Refining a three-helix minibinder against a bacterial recombinase domain protein

The target is a recombinase domain-containing protein from Bacteria, and the sequence shown may be only one domain of it. Recombinases are enzymes that cut and rejoin DNA.

Target sequence: MKLPYGYVLAGEEIIVHEGKADVVRSIFEYYLVGASLGKIVDMLFAKSIPSPTGNPKWTRAAVDKLLTNKKYIPIVGMKVYLDTQFEKGHRCNVDYDKAGHPRKSTRYQSSSIEME

The site combines greasy and charged surface. One helical stretch of the target supplies K70, K71, I73 and P74, and another supplies M78, K79, Y81 and L82, with G77 in the loop just before it. Alongside lie Y7, I14 and V16 on strands and M1, K2, L3 and P4 in a loop. A binder therefore meets hydrophobic side chains ringed by lysines, which carry positive charge.

The binder is a 67-residue minibinder made of three helices. Helices 1 and 2 face the target, while helix 3 lies behind them.

Starting binder sequence: DVDEEIMRLFAELEELSPEVSEEMTMAWLNYLIELDDSETEEGREEARRGLRKLAERLREILEEMKQ

Predicted starting complex, target first:
Amino acid sequence: MKLPYGYVLAGEEIIVHEGKADVVRSIFEYYLVGASLGKIVDMLFAKSIPSPTGNPKWTRAAVDKLLTNKKYIPIVGMKVYLDTQFEKGHRCNVDYDKAGHPRKSTRYQSSSIEME
Amino acid sequence: DVDEEIMRLFAELEELSPEVSEEMTMAWLNYLIELDDSETEEGREEARRGLRKLAERLREILEEMKQ
Repeated sequence: MKLPYGYVLAGEEIIVHEGKADVVRSIFEYYLVGASLGKIVDMLFAKSIPSPTGNPKWTRAAVDKLLTNKKYIPIVGMKVYLDTQFEKGHRCNVDYDKAGHPRKSTRYQSSSIEME
Repeated sequence: DVDEEIMRLFAELEELSPEVSEEMTMAWLNYLIELDDSETEEGREEARRGLRKLAERLREILEEMKQ
């Protein structure tokens, strides 16, 4: 059985690990107040919070995967999860056009129709 | 699609009762984990039945709360 970070087995029941759940809530909060994935990684490292695989430092990919995982809805709630997906979509477009010009594009975080 | 419907129903339920929503999202999580972890088609179909029953239960609860 593979449990997402923040959940543990208590006997045969899946329950929330409150300490790790607080980490999950913080990641979503930081993201929604404007922190970049890299900034979130740095903040987790500064707090000595190891990655789900036990590495001293999370990867940006691991943070991003956590933010998109609907299995965290029980911990953060539906509104926070949906706001996060909306913000991620918005940043992809805005971050690509970081030269100060919002641009209508298919997808970007630094790309649009020319994906790399 | 059952997954999309369940998410819509939870969005609505959370507005009406955060406490009930929190409890029922844990039931949802258990079915999602069963679906992902099952090694047999029988186990996956059992999880899918659980998800369909969950959606039905959510619809019933929301209807009752709106009366």

Every structure and every outcome described here comes from a structure prediction model, not from a laboratory measurement. Each mutant is compared with the baseline, the best-ranked design so far by predicted binding, and replaces it only if it ranks better.

The first mutant carries F10L and A55L. In the baseline, F10 on helix 1 only grazes the target's M78, and A55 on helix 3 touches nothing on the target. The mutant ranks worse, so the baseline stands. L10 still only grazes M78 and L55 still has no partner, but E14 on helix 1 loses its contacts with G77 and M78, including a side-chain hydrogen bond to the backbone of M78. That loss may explain the drop, though the contacts do not show which edit causes it.

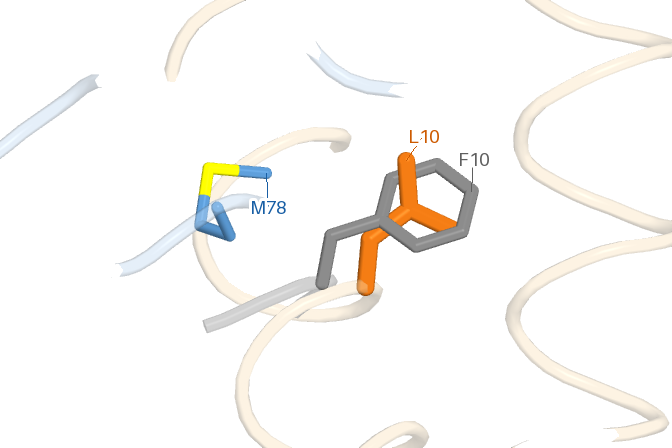
F10L on the binder, with the old side chain in gray, the new one in orange and the target's M78 in blue. Dashes in these pictures mark polar contacts in a single prediction; a bond that most other predictions lack is treated as absent in the text.

The next mutant combines F10N, L29F and D36I. L29, in the middle of helix 2, nestles against the target's Y7, K71 and P74, and D36, further along that helix, forms a salt bridge with K71. F10 has its light touch on M78. This mutant ranks far worse, and the model finds no dependable way to dock it, so no new contacts can be read. One plausible factor is D36I, since isoleucine has no charge to pair with the lysine, but the three edits are not separated.

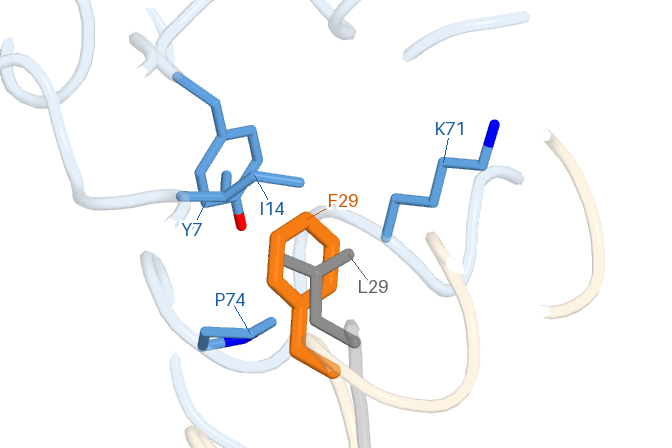
L29F on the binder, near the target's Y7, I14, K71 and P74.

T25S and L29V come next, both on helix 2. T25 rests on the target's P74, and L29 holds the position just described. The result ranks worse, and neither edit is kept. S25 still meets P74, and V29 still reaches Y7, K71 and P74, while M7, N30 and I33 even pick up new neighbors. The list of contacts does not explain the decline; valine's smaller size may leave the L29 site less well filled.

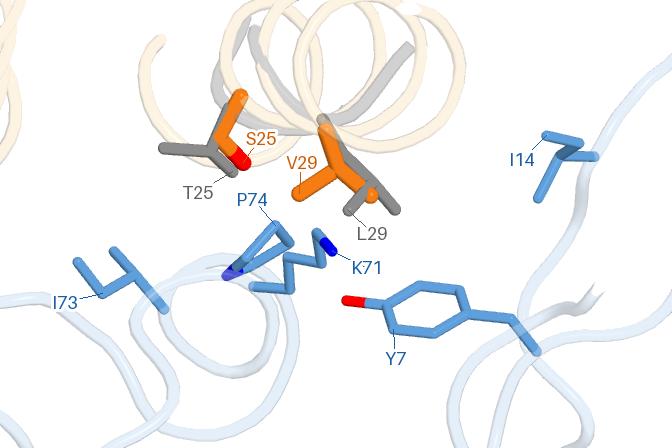
L29V and T25S on the binder, near the target's Y7, I14, K71, I73 and P74.

Another mutant pairs F10L, seen before, with T25A. The old residues are again F10, lightly against M78, and T25, on P74. This one ranks better and becomes the baseline, so L10 and A25 are carried forward. L10 now sits firmly against M78, joined there by A11, and A25 keeps P74. Elsewhere W28 trades M78 for K70, and D37 loses its hydrogen bond to the backbone of K2. A likely benefit is the closer hydrophobic contact around M78, though the two edits share the credit.

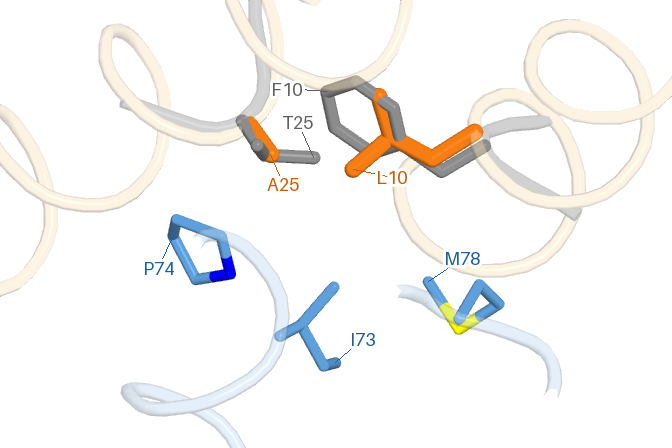
T25A and F10L on the binder, near the target's I73, P74 and M78.

The following mutant makes L32V and D36H. L32 on helix 2 lies along the target's K70 and K71, and D36 holds its salt bridge with K71. The mutant ranks far worse and is set aside. V32 and H36 each keep only a slight touch on K71, and the salt bridge is gone. Histidine is mostly uncharged at neutral pH, so it is probably a poor stand-in for an acid facing lysine, but L32V may contribute too.

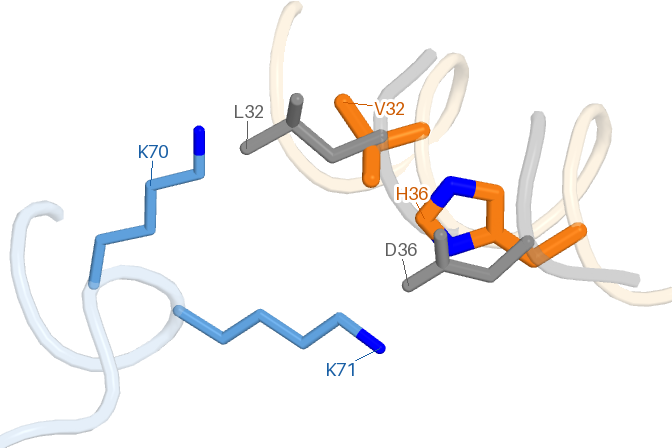
L32V and D36H on the binder, near the target's K70 and K71.

Now A11S, W28F and E56A are made together. A11 on helix 1 lies against M78, W28 on helix 2 covers K70 and I73, and E56 on helix 3 is clear of the target. The mutant ranks better, and S11, F28 and A56 all join the baseline. S11 and F28 keep the same partners as the residues they replace, A56 still has none, and A25 gains I73. Phenylalanine is smaller than tryptophan but still aromatic and greasy, which may let it suit this spot at least as well. The gain belongs to the set, not to any one edit.

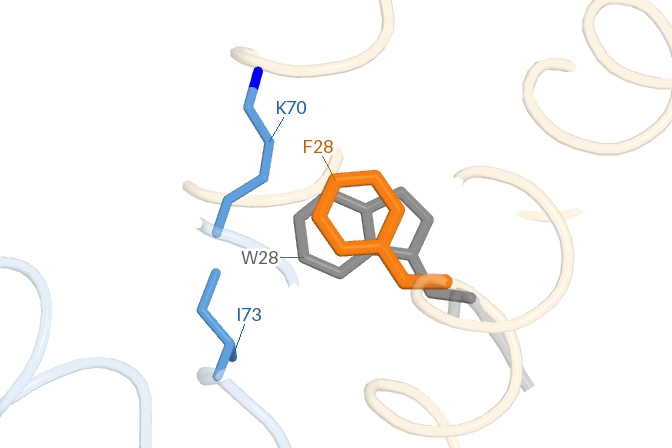
W28F on the binder, near the target's K70 and I73.

E14Q, L29V and I33V form the next mutant. E14 is well engaged: it lies against the target's G77 and M78, and its side chain hydrogen-bonds to the backbone of M78 and K79. L29 contacts Y7, K71 and P74, and I33 contacts K71. The mutant ranks far worse, leaving the baseline unchanged. Q14 loses every lasting contact, V29 lets go of Y7, and V33 keeps K71 while adding I14. The loss of E14's whole set of contacts is the most visible change and a reasonable suspect, though it is not isolated.

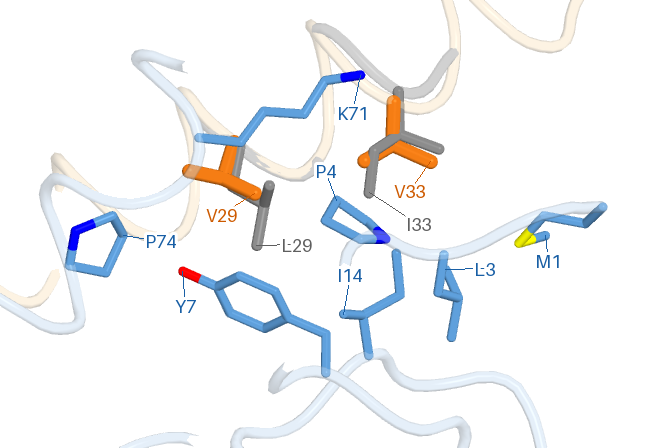
L29V and I33V on the binder, near the target's M1, L3, P4, Y7, I14, K71 and P74.

E15A, L51M and K66R are tried together. E15 is on helix 1 and the other two are on helix 3, and none of them meets the target. The mutant ranks about the same, so the baseline is retained. The new residues have no target partners either, which fits positions outside the interface.

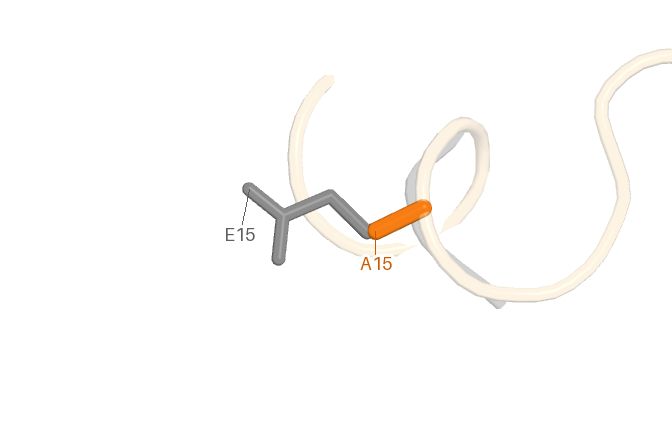
E15A on the binder, with no target residue close enough to be drawn.

E22T and E42R follow. E22, early in helix 2, brushes the target's P74, and E42 on helix 3 is out of reach. Again the mutant ranks level with the baseline, which is kept. T22 brushes P74 just as lightly and R42 touches nothing, so there is little here for the edits to disturb.

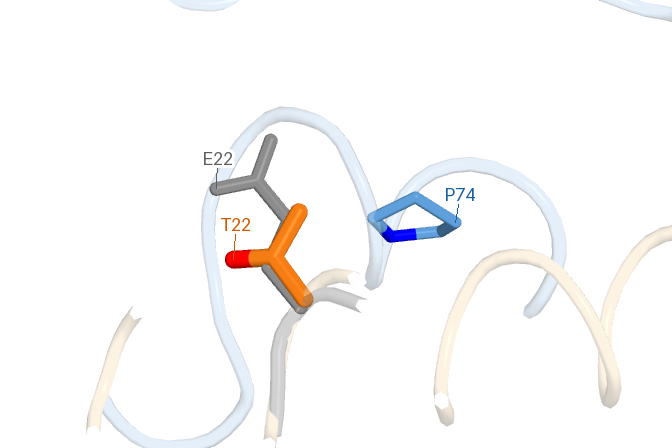
E22T on the binder, near the target's P74.

The next mutant holds D3Q, R44K and R57E. D3, near the start of helix 1, forms a salt bridge with the target's K70, while R44 and R57 on helix 3 have no contact. There is no real change in rank, and the edits are not adopted. Q3 only skims K70, and the helix 3 residues remain unpaired. Near the end of the chain, where a side chain is often exposed to water, this salt bridge may be worth little.

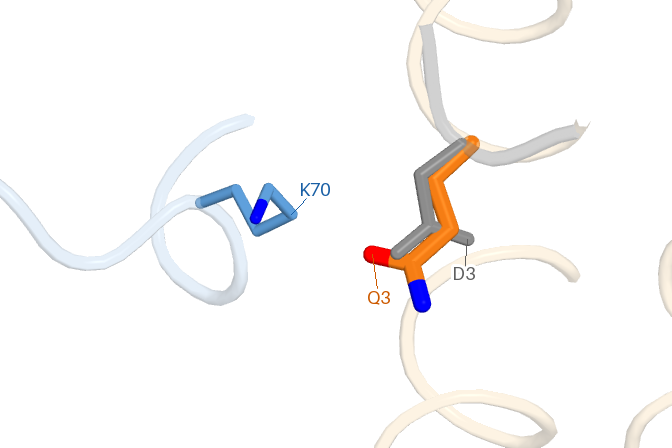
D3Q on the binder, near the target's K70.

D3Q returns, this time with E15A. The old contacts are D3's salt bridge with K70 and none for E15. The mutant ranks on a par with the baseline, which stays. Here Q3 makes a hydrogen bond to K70, and A15 is still free of the target. A polar, uncharged side chain can still interact with a lysine, which may be enough at this position.

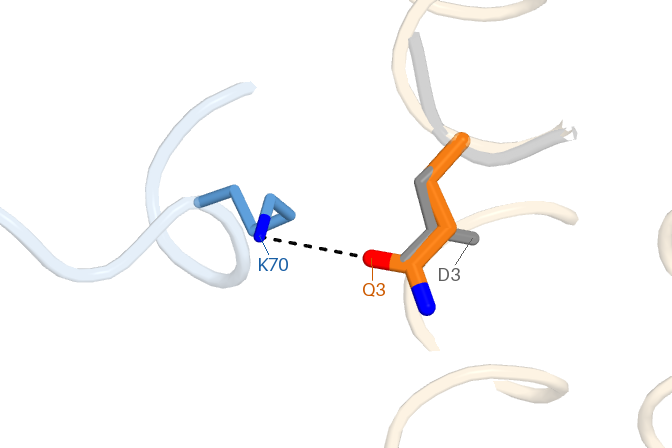
D3Q on the binder, near the target's K70, in the mutant that also carries E15A.

M7L, L10D and A25Y are introduced together. M7 on helix 1 touches the target's K70, I73 and M78, L10 lies on M78, and A25 fits against I73 and P74. The mutant ranks far worse, with no reliable docking, so its contacts cannot be interpreted. L10D puts a charged group where a greasy one met M78, a likely source of trouble, but the bulky Y25 could be equally to blame.

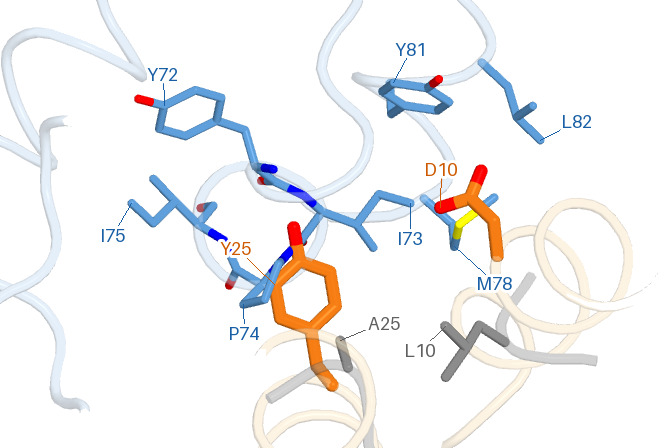
A25Y and L10D on the binder, laid onto the earlier design's pose, near the target's Y72, I73, P74, I75, M78, Y81 and L82.

D3Q appears once more, now with P18I. D3 pairs with K70, and P18, at the start of helix 2, does not touch the target. This mutant ranks far worse and is dropped. Q3 again hydrogen-bonds to K70, but E14 loses G77 and its hydrogen bonds to the backbone of M78 and K79, shifting toward the side of K79 and L82. Since D3Q costs nothing noticeable in two other mutants, suspicion falls on P18I. Proline is unusually rigid, so replacing it may alter how the first two helices are held.

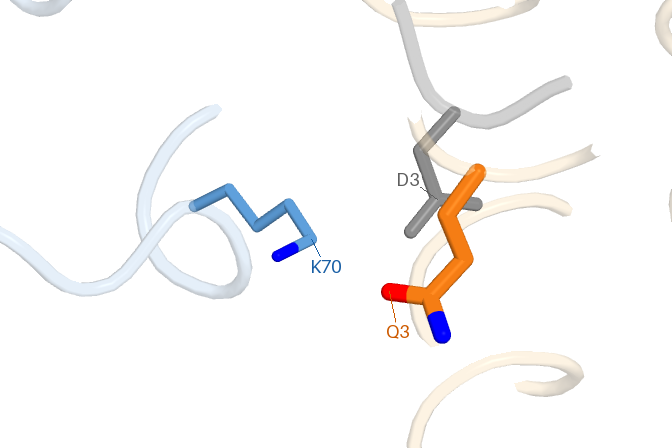
D3Q on the binder, near the target's K70, in the mutant that also carries P18I.

L10A, E14H and D36V are combined next. L10 meets M78, E14 holds G77, M78 and the backbone of K79, and D36 pairs with K71. The mutant ranks far worse, and the model again offers no trustworthy pose. All three edits remove something the baseline uses: greasy bulk at 10 and negative charge at 14 and 36. Which loss matters most cannot be told.

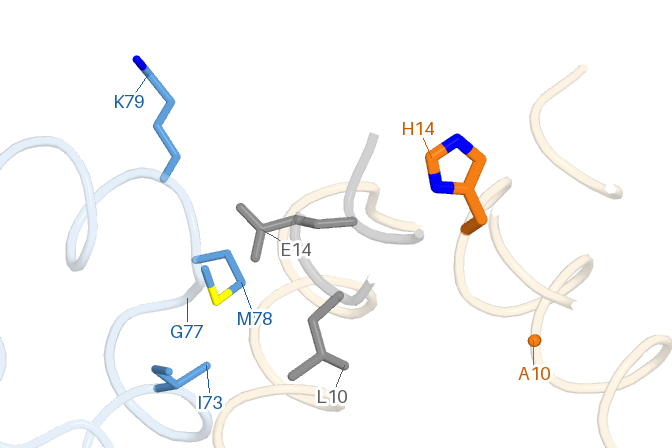
E14H and L10A on the binder, laid onto the earlier design's pose, near the target's I73, G77, M78 and K79.

The next set is D3N, S11A and D37N. D3 forms its salt bridge with K70, S11 lies on M78, and the side chain of D37, late in helix 2, hydrogen-bonds to the backbone of K2. The mutant ranks about the same, so the baseline holds. N3 still rests against K70, A11 still meets M78, and N37 keeps the hydrogen bond to K2. Asparagine is close in size to aspartate and also polar, which probably explains why the loss of charge is tolerated.

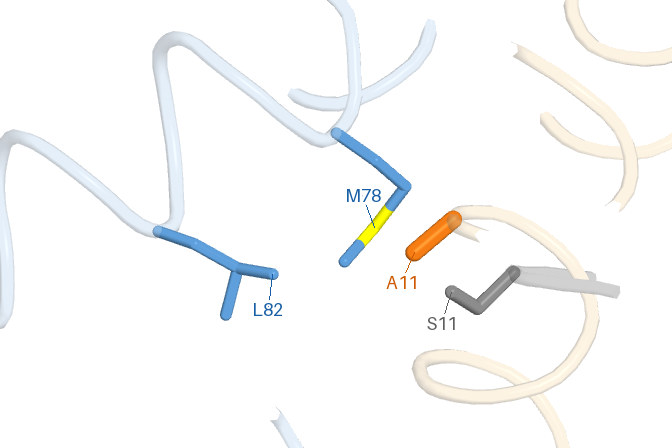
S11A on the binder, near the target's M78 and L82.

One more mutant brings L10V, E14G and A25F. L10 sits on M78, E14 grips G77, M78 and the backbone of K79, and A25 lies against I73 and P74. It ranks far worse, without a credible pose, and the baseline is unchanged. Glycine has no side chain with which to replace E14's contacts, a probable part of the failure, although the large F25 may also fit poorly.

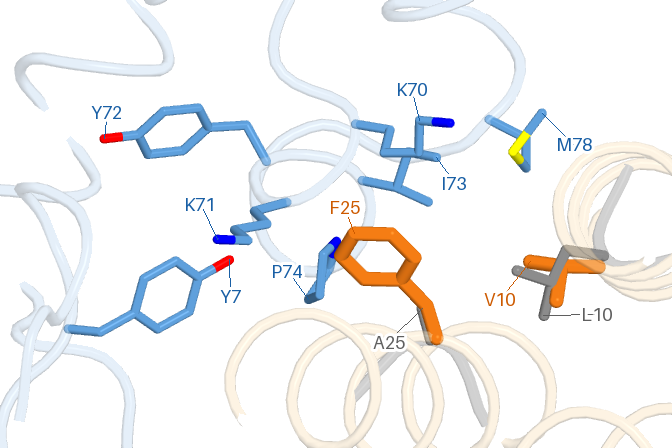
A25F and L10V on the binder, laid onto the earlier design's pose, near the target's Y7, K70, K71, Y72, I73, P74 and M78.

The best design is therefore the starting binder with F10L, A11S, T25A, W28F and E56A. It ranks far better than the start, and its interface is predicted with confidence.

Final binder sequence: DVDEEIMRLLSELEELSPEVSEEMAMAFLNYLIELDDSETEEGREEARRGLRKLAARLREILEEMKQ

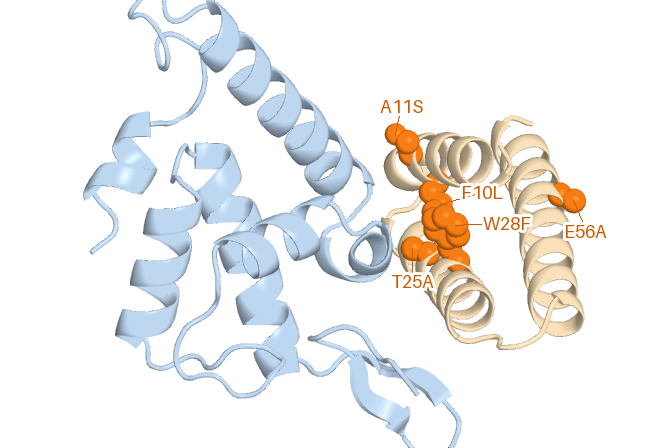
The whole final complex, with the target in pale blue, the binder in pale orange and the side chains that differ from the start as orange spheres.

For this target, the predictions favor a greasy core flanked by acids. On helix 1, M7 and L10 meet the target's M78, with M7 also reaching K70 and I73. Leucine at 10 is present in both improved designs, while the mutants carrying Asp, Ala, Val or Asn there all rank far worse, always alongside other edits. Position 11 accepts either serine or alanine. On helix 2, a small A25 lies on I73 and P74, F28 covers K70 and I73, and M26, L29, L32 and I33 complete the hydrophobic surface. Leucine looks preferable at 29, since no mutant with Val or Phe there improves.

Charge matters most at two places. E14 reaches the backbone of M78 and K79, and D36 pairs with K71; every mutant that changes either one ranks far worse, though never as a single edit. D3 and D37 are more forgiving, provided the replacement is polar.

The predictions advise against large aromatics at 25, a charged residue at 10, loss of the acids at 14 and 36, and, more tentatively, replacement of P18. The helix 3 surface tolerates several swaps with little effect, but A55L appears in a mutant that ranks worse, so distance from the target does not guarantee that an edit is harmless.